The starting design is a nanobody (VHH) modelled against acetyl-CoA acetyltransferase from Bacillales, whose sequence here may cover just one domain.

Target sequence: MGIQAGMQQRVLYQADNQYVQNLKSVRHHLHNVCRQHVNQLVQVQTMDGQIVTGRILGCDRGLFYLGVQQHGGQRAFFGSSDEAILTLVLYELLVITLLYT

Starting binder sequence: QLQLVESGGGLVQPGGSLRLSCEASGSISSYHFLAWYRQAPGKQRELVAWISNEYSTMYADSVKGRFTISRDNAKNTVYLQMNSLRPEDTAIYYCAAYRPGGRLDKGHWGKGTPVTVSS

Predicted complex (target, then binder):
């Protein structure tokens, strides 16, 4: 018979098992997209309506990394380190569109 | 401010190997994105490979199977082993470090080490 008034845990949220499996499947799929398209120029749309253009650098631990130009122009491209990394939440991505040159 | 210094570049024949080193002035253990980039004359700087603080790796298609990125947190050093080198691998190779944080991260960059692959 245990002490009832000791420290207790109360679960405030527990994700549904099917939901968790779907997230793992999406993560695996997007990791494959990243591996297959490193350095390629894409447009990304997110759930909050963000639209961003950049080069795929990779994915890791639920994050998606884009290399983006700071000023949007190609003039600073040569002899400049204007590329920054934009970090996006992988599960908020809706569309990744490959931009053909 | 983290400082990065690349070394190990040079002239090598096609089919040869080089090992690049990037030594950091401080701890790299918290840096999630440690990377090698390269820039050939007249071309965009491009990602070659990156390695996370949990040792996940990613490679550009042009170097898969030939290049291996690794890190030694005890020595604050990132390596790029380059095998089966080709003339198109000729470039200045840059080390970069980024950590998870703000929305945009310009990172820390080394000054580069030149690699020339030619007969």
């Amino acid at each position: 018979m245990g002490i009832q008034a000791g420290m207790q845990q109360r679960v405030l949220y527990q994700a549904d098992n099917q939901y968790v499996q779907n997230l793992k499947s999406v993560r695996h799929h997007l990791h494959n997209v990243c591996r297959q398209h490193v350095n390629q120029l894409v447009q990304v749309q997110t759930m909050d309506g963000q639209i961003v253009t950049g080069r795929i650098l990779g994915c890791d631990r639920g994050l998606f990394y884009l290399g983006v130009q700071q000023h949007g122009g190609q003039r600073a491209f040569f002899g400049s380190s204007d590329e920054a990394i934009l970090t996006l939440v992988l599960y908020e991505l809706l569309v990744i569109t490959l931009l053909y040159t | 401010q983290l400082q990065l210094v690349e070394s190990g570049g040079g002239l090598v024949q096609p089919g040869g190997s080089l090992r690049l080193s990037c030594e950091a002035s401080g701890s790299i253990s918290s840096y999630h994105f440690l990377a090698w980039y390269r820039q050939a004359p007249g071309k965009q700087r491009e990602l070659v490979a990156w390695i996370s603080n949990e040792y996940s790796t990613m490679y550009a298609d042009s170097v898969k199977g030939r290049f291996t990125i690794s890190r030694d947190n005890a020595k604050n050093t990132v390596y790029l082993q380059m095998n089966s080198l080709r003339p198109e691998d000729t470039a200045i190779y840059y080390c970069a470090a980024y950590r998870p944080g703000g929305r945009l991260d310009k990172g820390h960059w080394g000054k580069g080490t030149p690699v020339t692959v030619s007969s």

The binder sits mainly on the target's strands. Its CDR1 residues H32 and F33 rest on target Y65, while W50, E54, S56 and M58 of CDR2 cover the target stretch from L57 to R61. CDR3 pairs backbone to backbone with target I85 and T87, and the framework adds hydrogen bonds to target R35, N39 and R55. All structures and binding effects described here, however plausible, are computed predictions and not measurements.

## Design 1

What happens when the starting binder takes E54D and Y59H in CDR2 together with R103G and L104F in CDR3?

Result: Predicted affinity is lower. In the starting design, E54 forms a salt bridge with target R61, Y59 grazes target V38, R103 pairs its backbone with target T87, and L104 lies against target A84 and L86. A shorter acid or a more flexible backbone could weaken these contacts, but the variant cannot be placed reliably and no single mutation can be blamed.

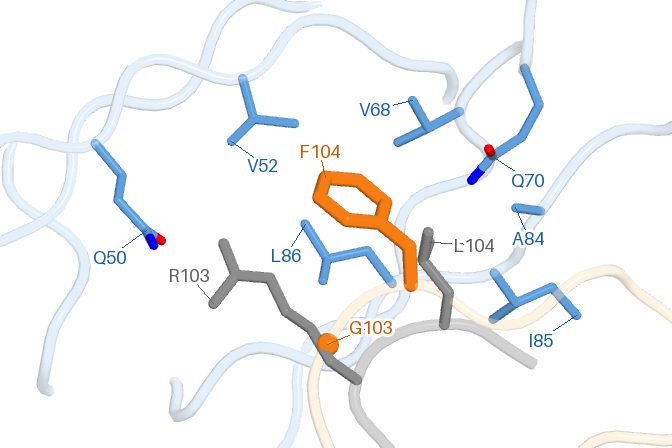
Binder mutations L104F and R103G near target A84, I85 and L86, with old side chains in gray, new ones in orange and target residues in blue. Each close-up shows one of several predicted models, with close polar atoms joined by dashes; the discussion ignores those that don't recur across predictions.

## Design 2

How does the starting design respond to Y98W, P100K, D105L and K106R, all in CDR3?

Result: Predicted affinity is higher, and this becomes the current lead. R106 keeps the lysine's contact with target Q70, adding a hydrogen bond to it and a salt bridge with target D82. W98 rests on target I85 as the tyrosine does, and L105 retains the backbone bond to I85 while removing a charge beside that nonpolar residue. K100 brings a positive charge near target R61, a possible cost. All four mutations carry forward, their separate effects unknown.

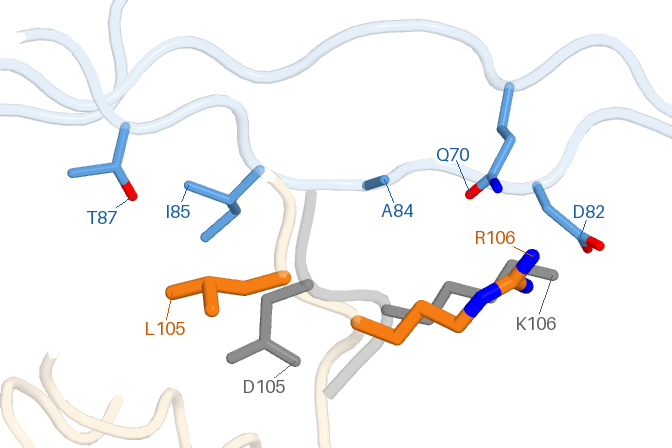
Binder mutations K106R and D105L with target Q70, D82, I85 and T87.

## Design 3

What does N53W, a much larger side chain in CDR2, do to the current lead?

Result: It lowers predicted affinity. The asparagine only brushes target R61, and the tryptophan does little more with target D60, while binder L47 loses contact with target V38. A large ring probably finds little to bury against at this charged spot.

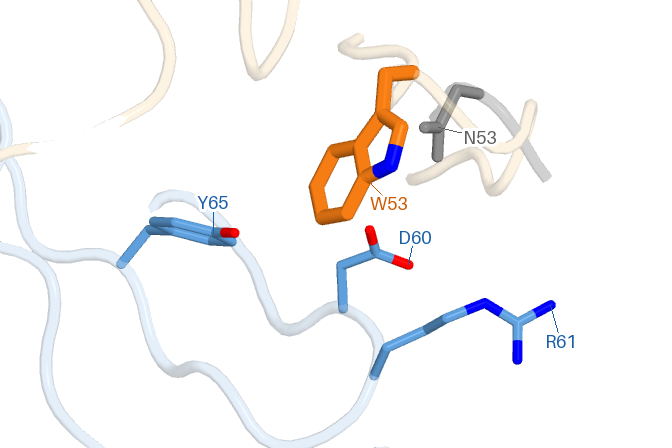
Binder mutation N53W with target D60, R61 and Y65.

## Design 4

W50Y exchanges one aromatic residue for another in CDR2. What follows?

Result: Predicted affinity is far lower. In the current lead, W50 spans target L57, G58, C59 and D60 and hydrogen-bonds to the L57 backbone. The tyrosine variant has no dependable model, but its smaller ring and differently placed donor probably cannot supply both the coverage and the bond.

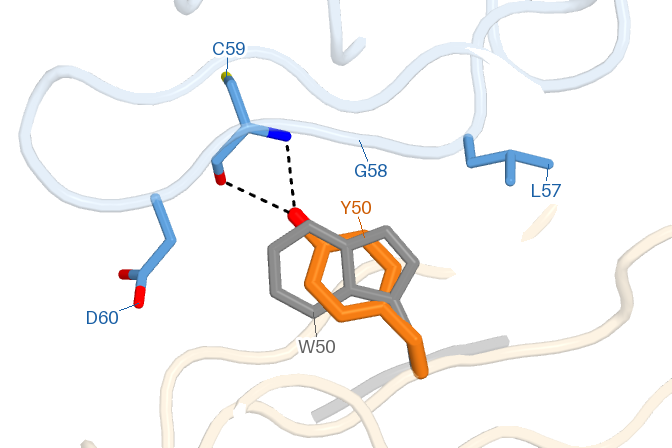
Binder mutation W50Y with target L57 through D60.

## Design 5

How does the binder fare with F33D in CDR1?

Result: Much lower affinity is predicted. F33 nestles against target Y65 and I85, a largely nonpolar patch. Where the variant sits is uncertain, though aspartate would be expected to give up that packing and pay a penalty for burying its charge.

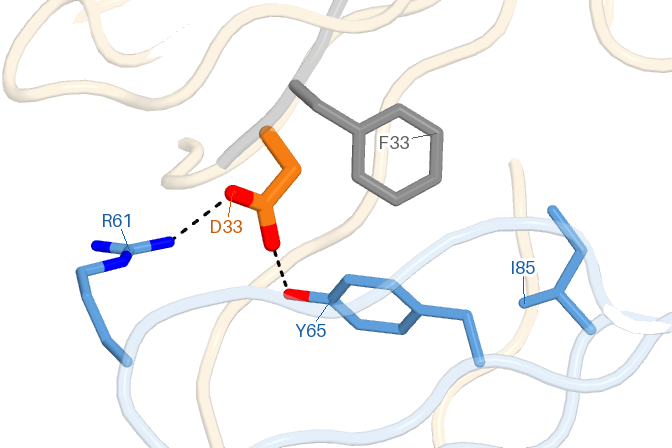
Binder mutation F33D with target R61, Y65 and I85.

## Design 6

M58Q puts a polar side chain of similar length into CDR2. What is the effect?

Result: Predicted affinity is about the same, and the current lead keeps M58. Methionine lies against target C34, R35, V38 and G58, whereas glutamine hydrogen-bonds to the backbone of target C59. Binder L105 also gains packing against target I85. The new interactions may roughly repay the lost ones.

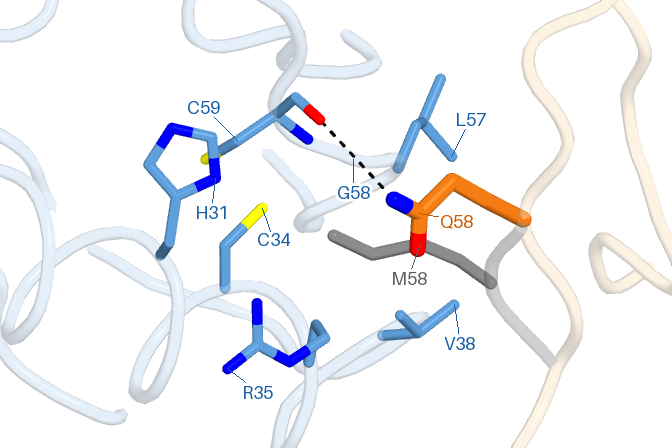
Binder mutation M58Q with target C34, R35, V38, G58 and C59.

## Design 7

What comes of adding a side chain in CDR3 with G102Q?

Result: Predicted affinity comes out lower. G102 hydrogen-bonds through its backbone to target T87, and the variant yields no trustworthy structure for comparison. Glycine allows backbone angles that other residues resist, so the loop may need it to hold its shape.

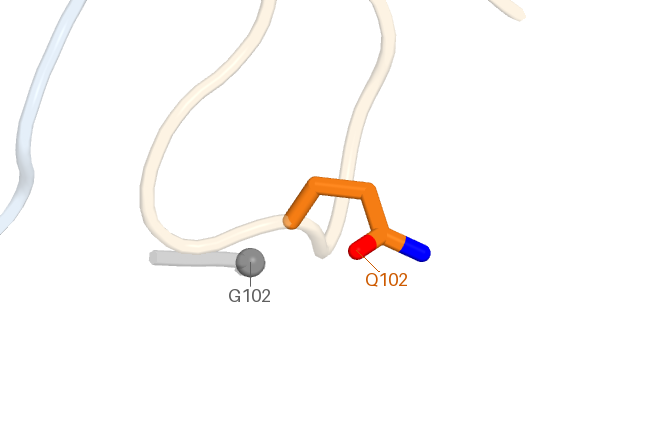
Binder mutation G102Q, with no target residue near enough to be drawn.

## Design 8

How does H32Y in CDR1 compare with the current lead?

Result: Its predicted affinity is lower. Histidine touches and hydrogen-bonds to both target D60 and Y65. Tyrosine keeps only the bond to the former and the packing against the latter, and binder L47 and M58 both lose contact with target V38. The longer ring may fit this site less neatly.

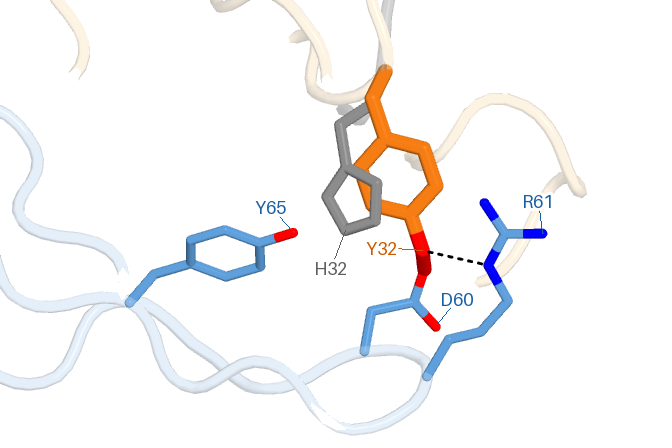
Binder mutation H32Y with target D60, R61 and Y65.

## Design 9

What if CDR3 takes a proline through R106P?

Result: The mutation gives lower predicted affinity. Proline can reproduce neither the arginine's hydrogen bond to target Q70 nor its salt bridge with target D82. It also constrains the backbone next to binder L105, which pairs with target I85. Without a reliable model of the complex, these possible costs cannot be separated.

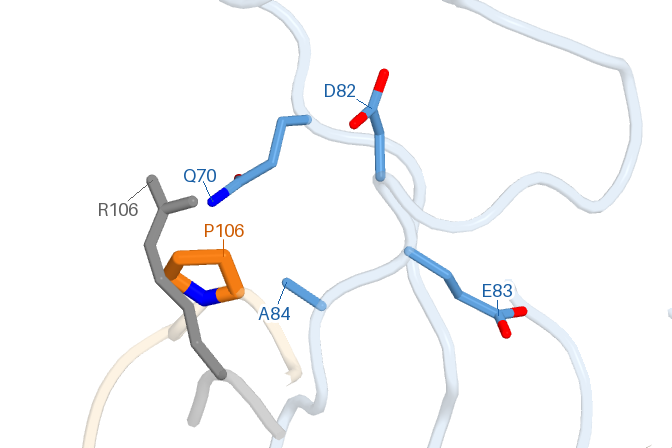
Binder mutation R106P with target Q70, D82, E83 and A84.

## Design 10

CDR2 receives W50D, S52N, N53Q and E54D at once. How does the design perform?

Result: Predicted affinity is far lower. In the current lead, S52 and N53 barely reach the target, while W50 covers target L57 through D60 and E54 pairs with target R61. The variant's own contacts are uncertain. Given design 4, losing the tryptophan is a likely cause, although the other mutations may contribute.

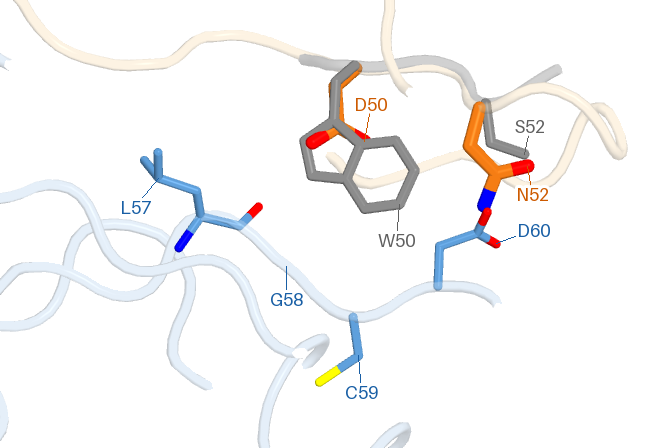
Binder mutations W50D and S52N, overlaid on the earlier design's pose, with target L57 through D60.

## Design 11

What is the effect of L104A, which shortens a CDR3 side chain?

Result: Lower affinity is predicted. Leucine presses against target A84 and L86, whereas alanine only skims target A84 and I85. Binder R103 also loses its hydrogen bonds to target Q50 and T87. Binder L105 picks up contacts with target Y65, I85 and T87, apparently too little to compensate. Bulk at position 104 may help seat the neighbouring backbone.

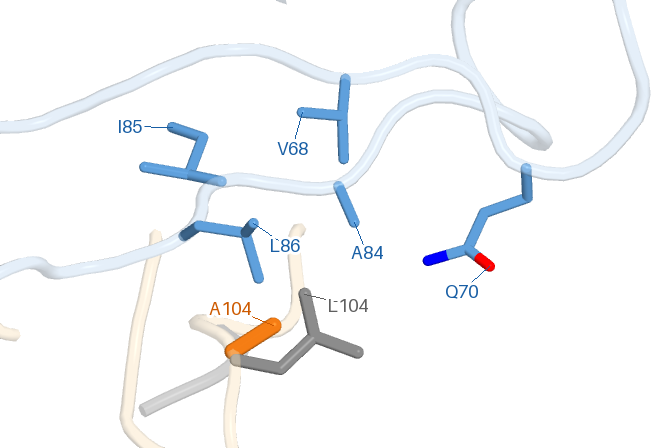
Binder mutation L104A with target V68, A84, I85 and L86.

## Design 12

W98M replaces a CDR3 ring with a flexible chain. Where does that leave the binder?

Result: Predicted affinity is lower. W98 leans on target I85, as does the starting tyrosine. The methionine variant cannot be positioned with confidence, so it is only an inference that a broad, rigid ring supports this contact better.

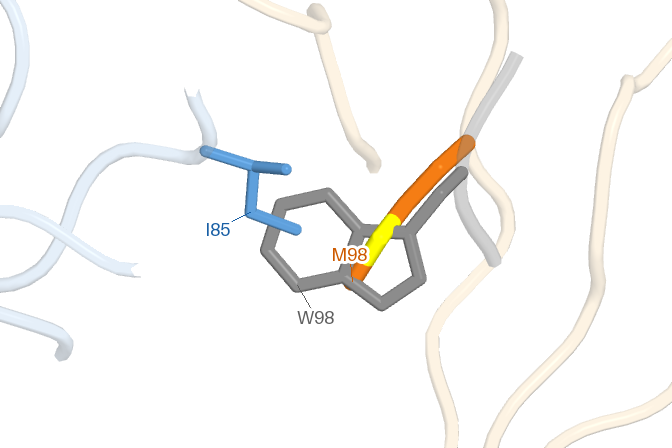
Binder mutation W98M with target I85.

## Design 13

What do H32I in CDR1, S52N in CDR2, and R103Y and R106S in CDR3 do together?

Result: Predicted affinity is essentially unchanged, and none is kept. I32 and S106 make no lasting target contact, giving up bonds to target D60, Y65, Q70 and D82, and Y103 loses those to target Q50 and T87. Binder W50 and L47 also shed some packing. In return, N52 hydrogen-bonds to target D60 and binder L105 meets target I85. The contacts do not explain why so many losses cost so little.

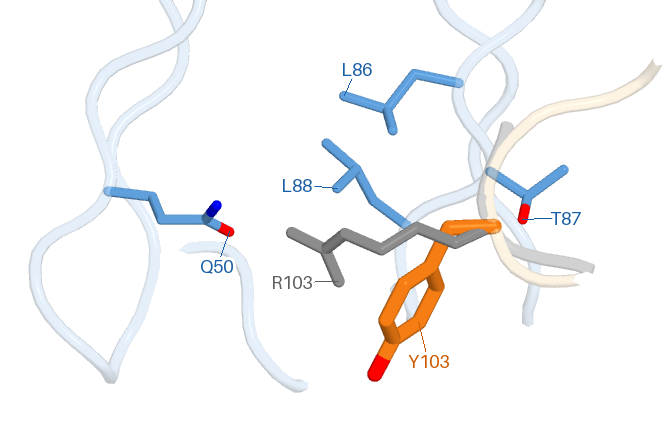
Binder mutation R103Y with target Q50, L86, T87 and L88.

## Design 14

How does the current lead respond to F33P in CDR1?

Result: The variant has lower predicted affinity. Proline still touches target I85 but, unlike phenylalanine, misses target Y65. Binder W50 gains contact with that tyrosine and loses target C59. Proline is probably too short to fill the site, and it may also strain the loop.

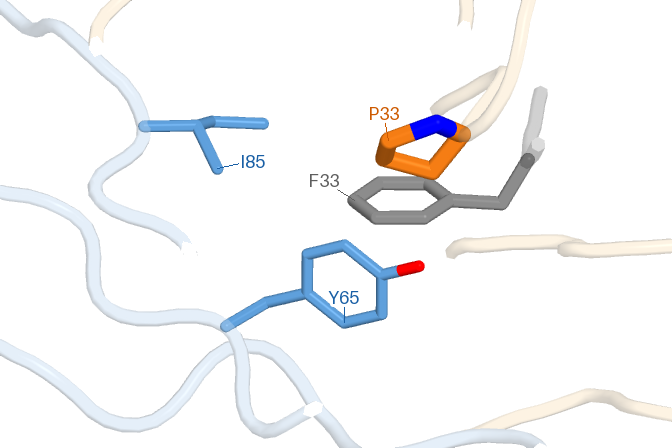
Binder mutation F33P with target Y65 and I85.

## Design 15

What is the effect of L104W, which enlarges a CDR3 side chain?

Result: Higher affinity is predicted, making this the current lead. Tryptophan keeps the leucine's contacts with target A84 and L86 and extends to target V68 and I85. Binder N53 and R103 gain hydrogen bonds to target R61 and T87 respectively, and binder L105 settles against target I85, although binder L47 loses target V38. Together with L104A, this suggests that the nonpolar patch rewards wider coverage.

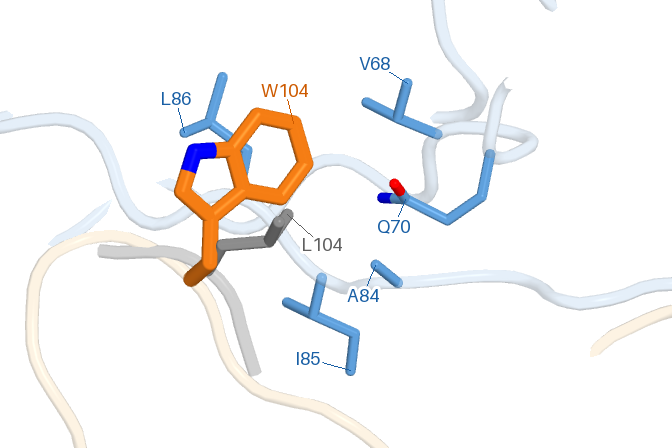
Binder mutation L104W with target V68, A84, I85 and L86.

## Design 16

With W104 in place, what follows from F33L in CDR1, S56N and Y59L in CDR2, and L105I in CDR3?

Result: Predicted affinity is much lower. L33 still meets target Y65, N56 still bonds to target D60, and L59 gives up only a glancing contact with target V38. I105 keeps the backbone bond to target I85 but loses the leucine's packing against target I85 and T87, perhaps because it branches closer to the backbone. Binder N53, M58 and K64 also lose interactions with target R61, G58 and R35 respectively. The drop cannot be assigned to any one mutation.

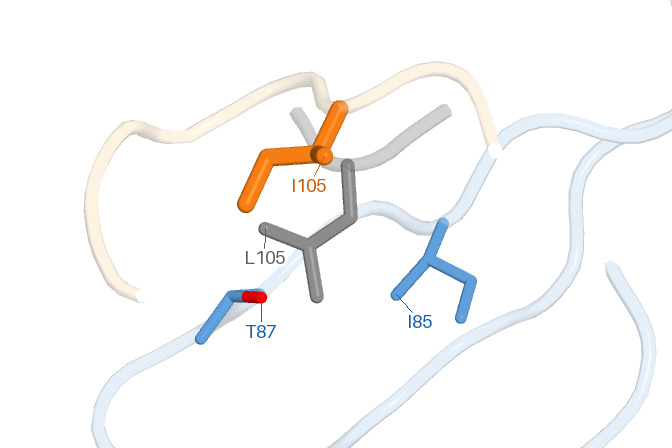
Binder mutation L105I with target I85 and T87.

## Design 17

What does F33M in CDR1 do on its own?

Result: Predicted affinity is higher, and the mutation is kept. Methionine rests on target Y65 just as phenylalanine does, so the visible gains lie nearby: binder H32 adds a backbone hydrogen bond to target R61, and binder W50 reaches target Y65. A flexible nonpolar chain may let these neighbours settle. The W50 contact alone is not enough, since it also appears in designs 14 and 16.

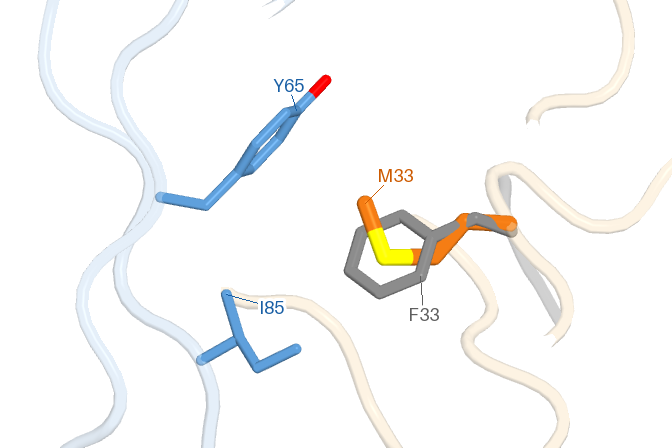
Binder mutation F33M with target Y65 and I85.

## The resulting binder

Design 17 is the best overall, carrying F33M, Y98W, P100K, L104W, D105L and K106R. Its predicted affinity is far higher than that of the starting design, and its interface is modelled with moderate confidence.

Final binder sequence: QLQLVESGGGLVQPGGSLRLSCEASGSISSYHMLAWYRQAPGKQRELVAWISNEYSTMYADSVKGRFTISRDNAKNTVYLQMNSLRPEDTAIYYCAAWRKGGRWLRGHWGKGTPVTVSS

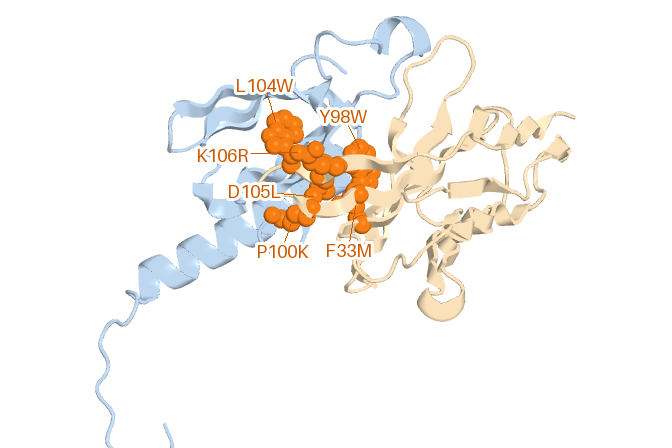
The whole final complex, with the target in pale blue, the binder in pale orange and side chains that differ from the start as orange spheres.

## What this target wants

The predictions favor a binder that covers the target's strands with large, mostly nonpolar side chains. The clearest preferences are tryptophan at binder position 50 over target L57 through D60, tryptophan at 104 over target V68 and A84 through L86, and methionine at 33 against target Y65. CDR3 does well with its backbone paired to target I85 and T87, supported by W98 and G102. Binder L105 looks suitable too, though it is only ever changed alongside other positions.

Polar contacts around this core appear more negotiable. Binder position 58 accepts glutamine, and H32, R103 and R106 can be replaced in one combination with S52N at little predicted cost. The predictions disfavor replacing binder W50, putting aspartate at 33, putting proline at 33 or 106, shrinking 104 to alanine or 98 to methionine, and adding bulk through H32Y, N53W or G102Q.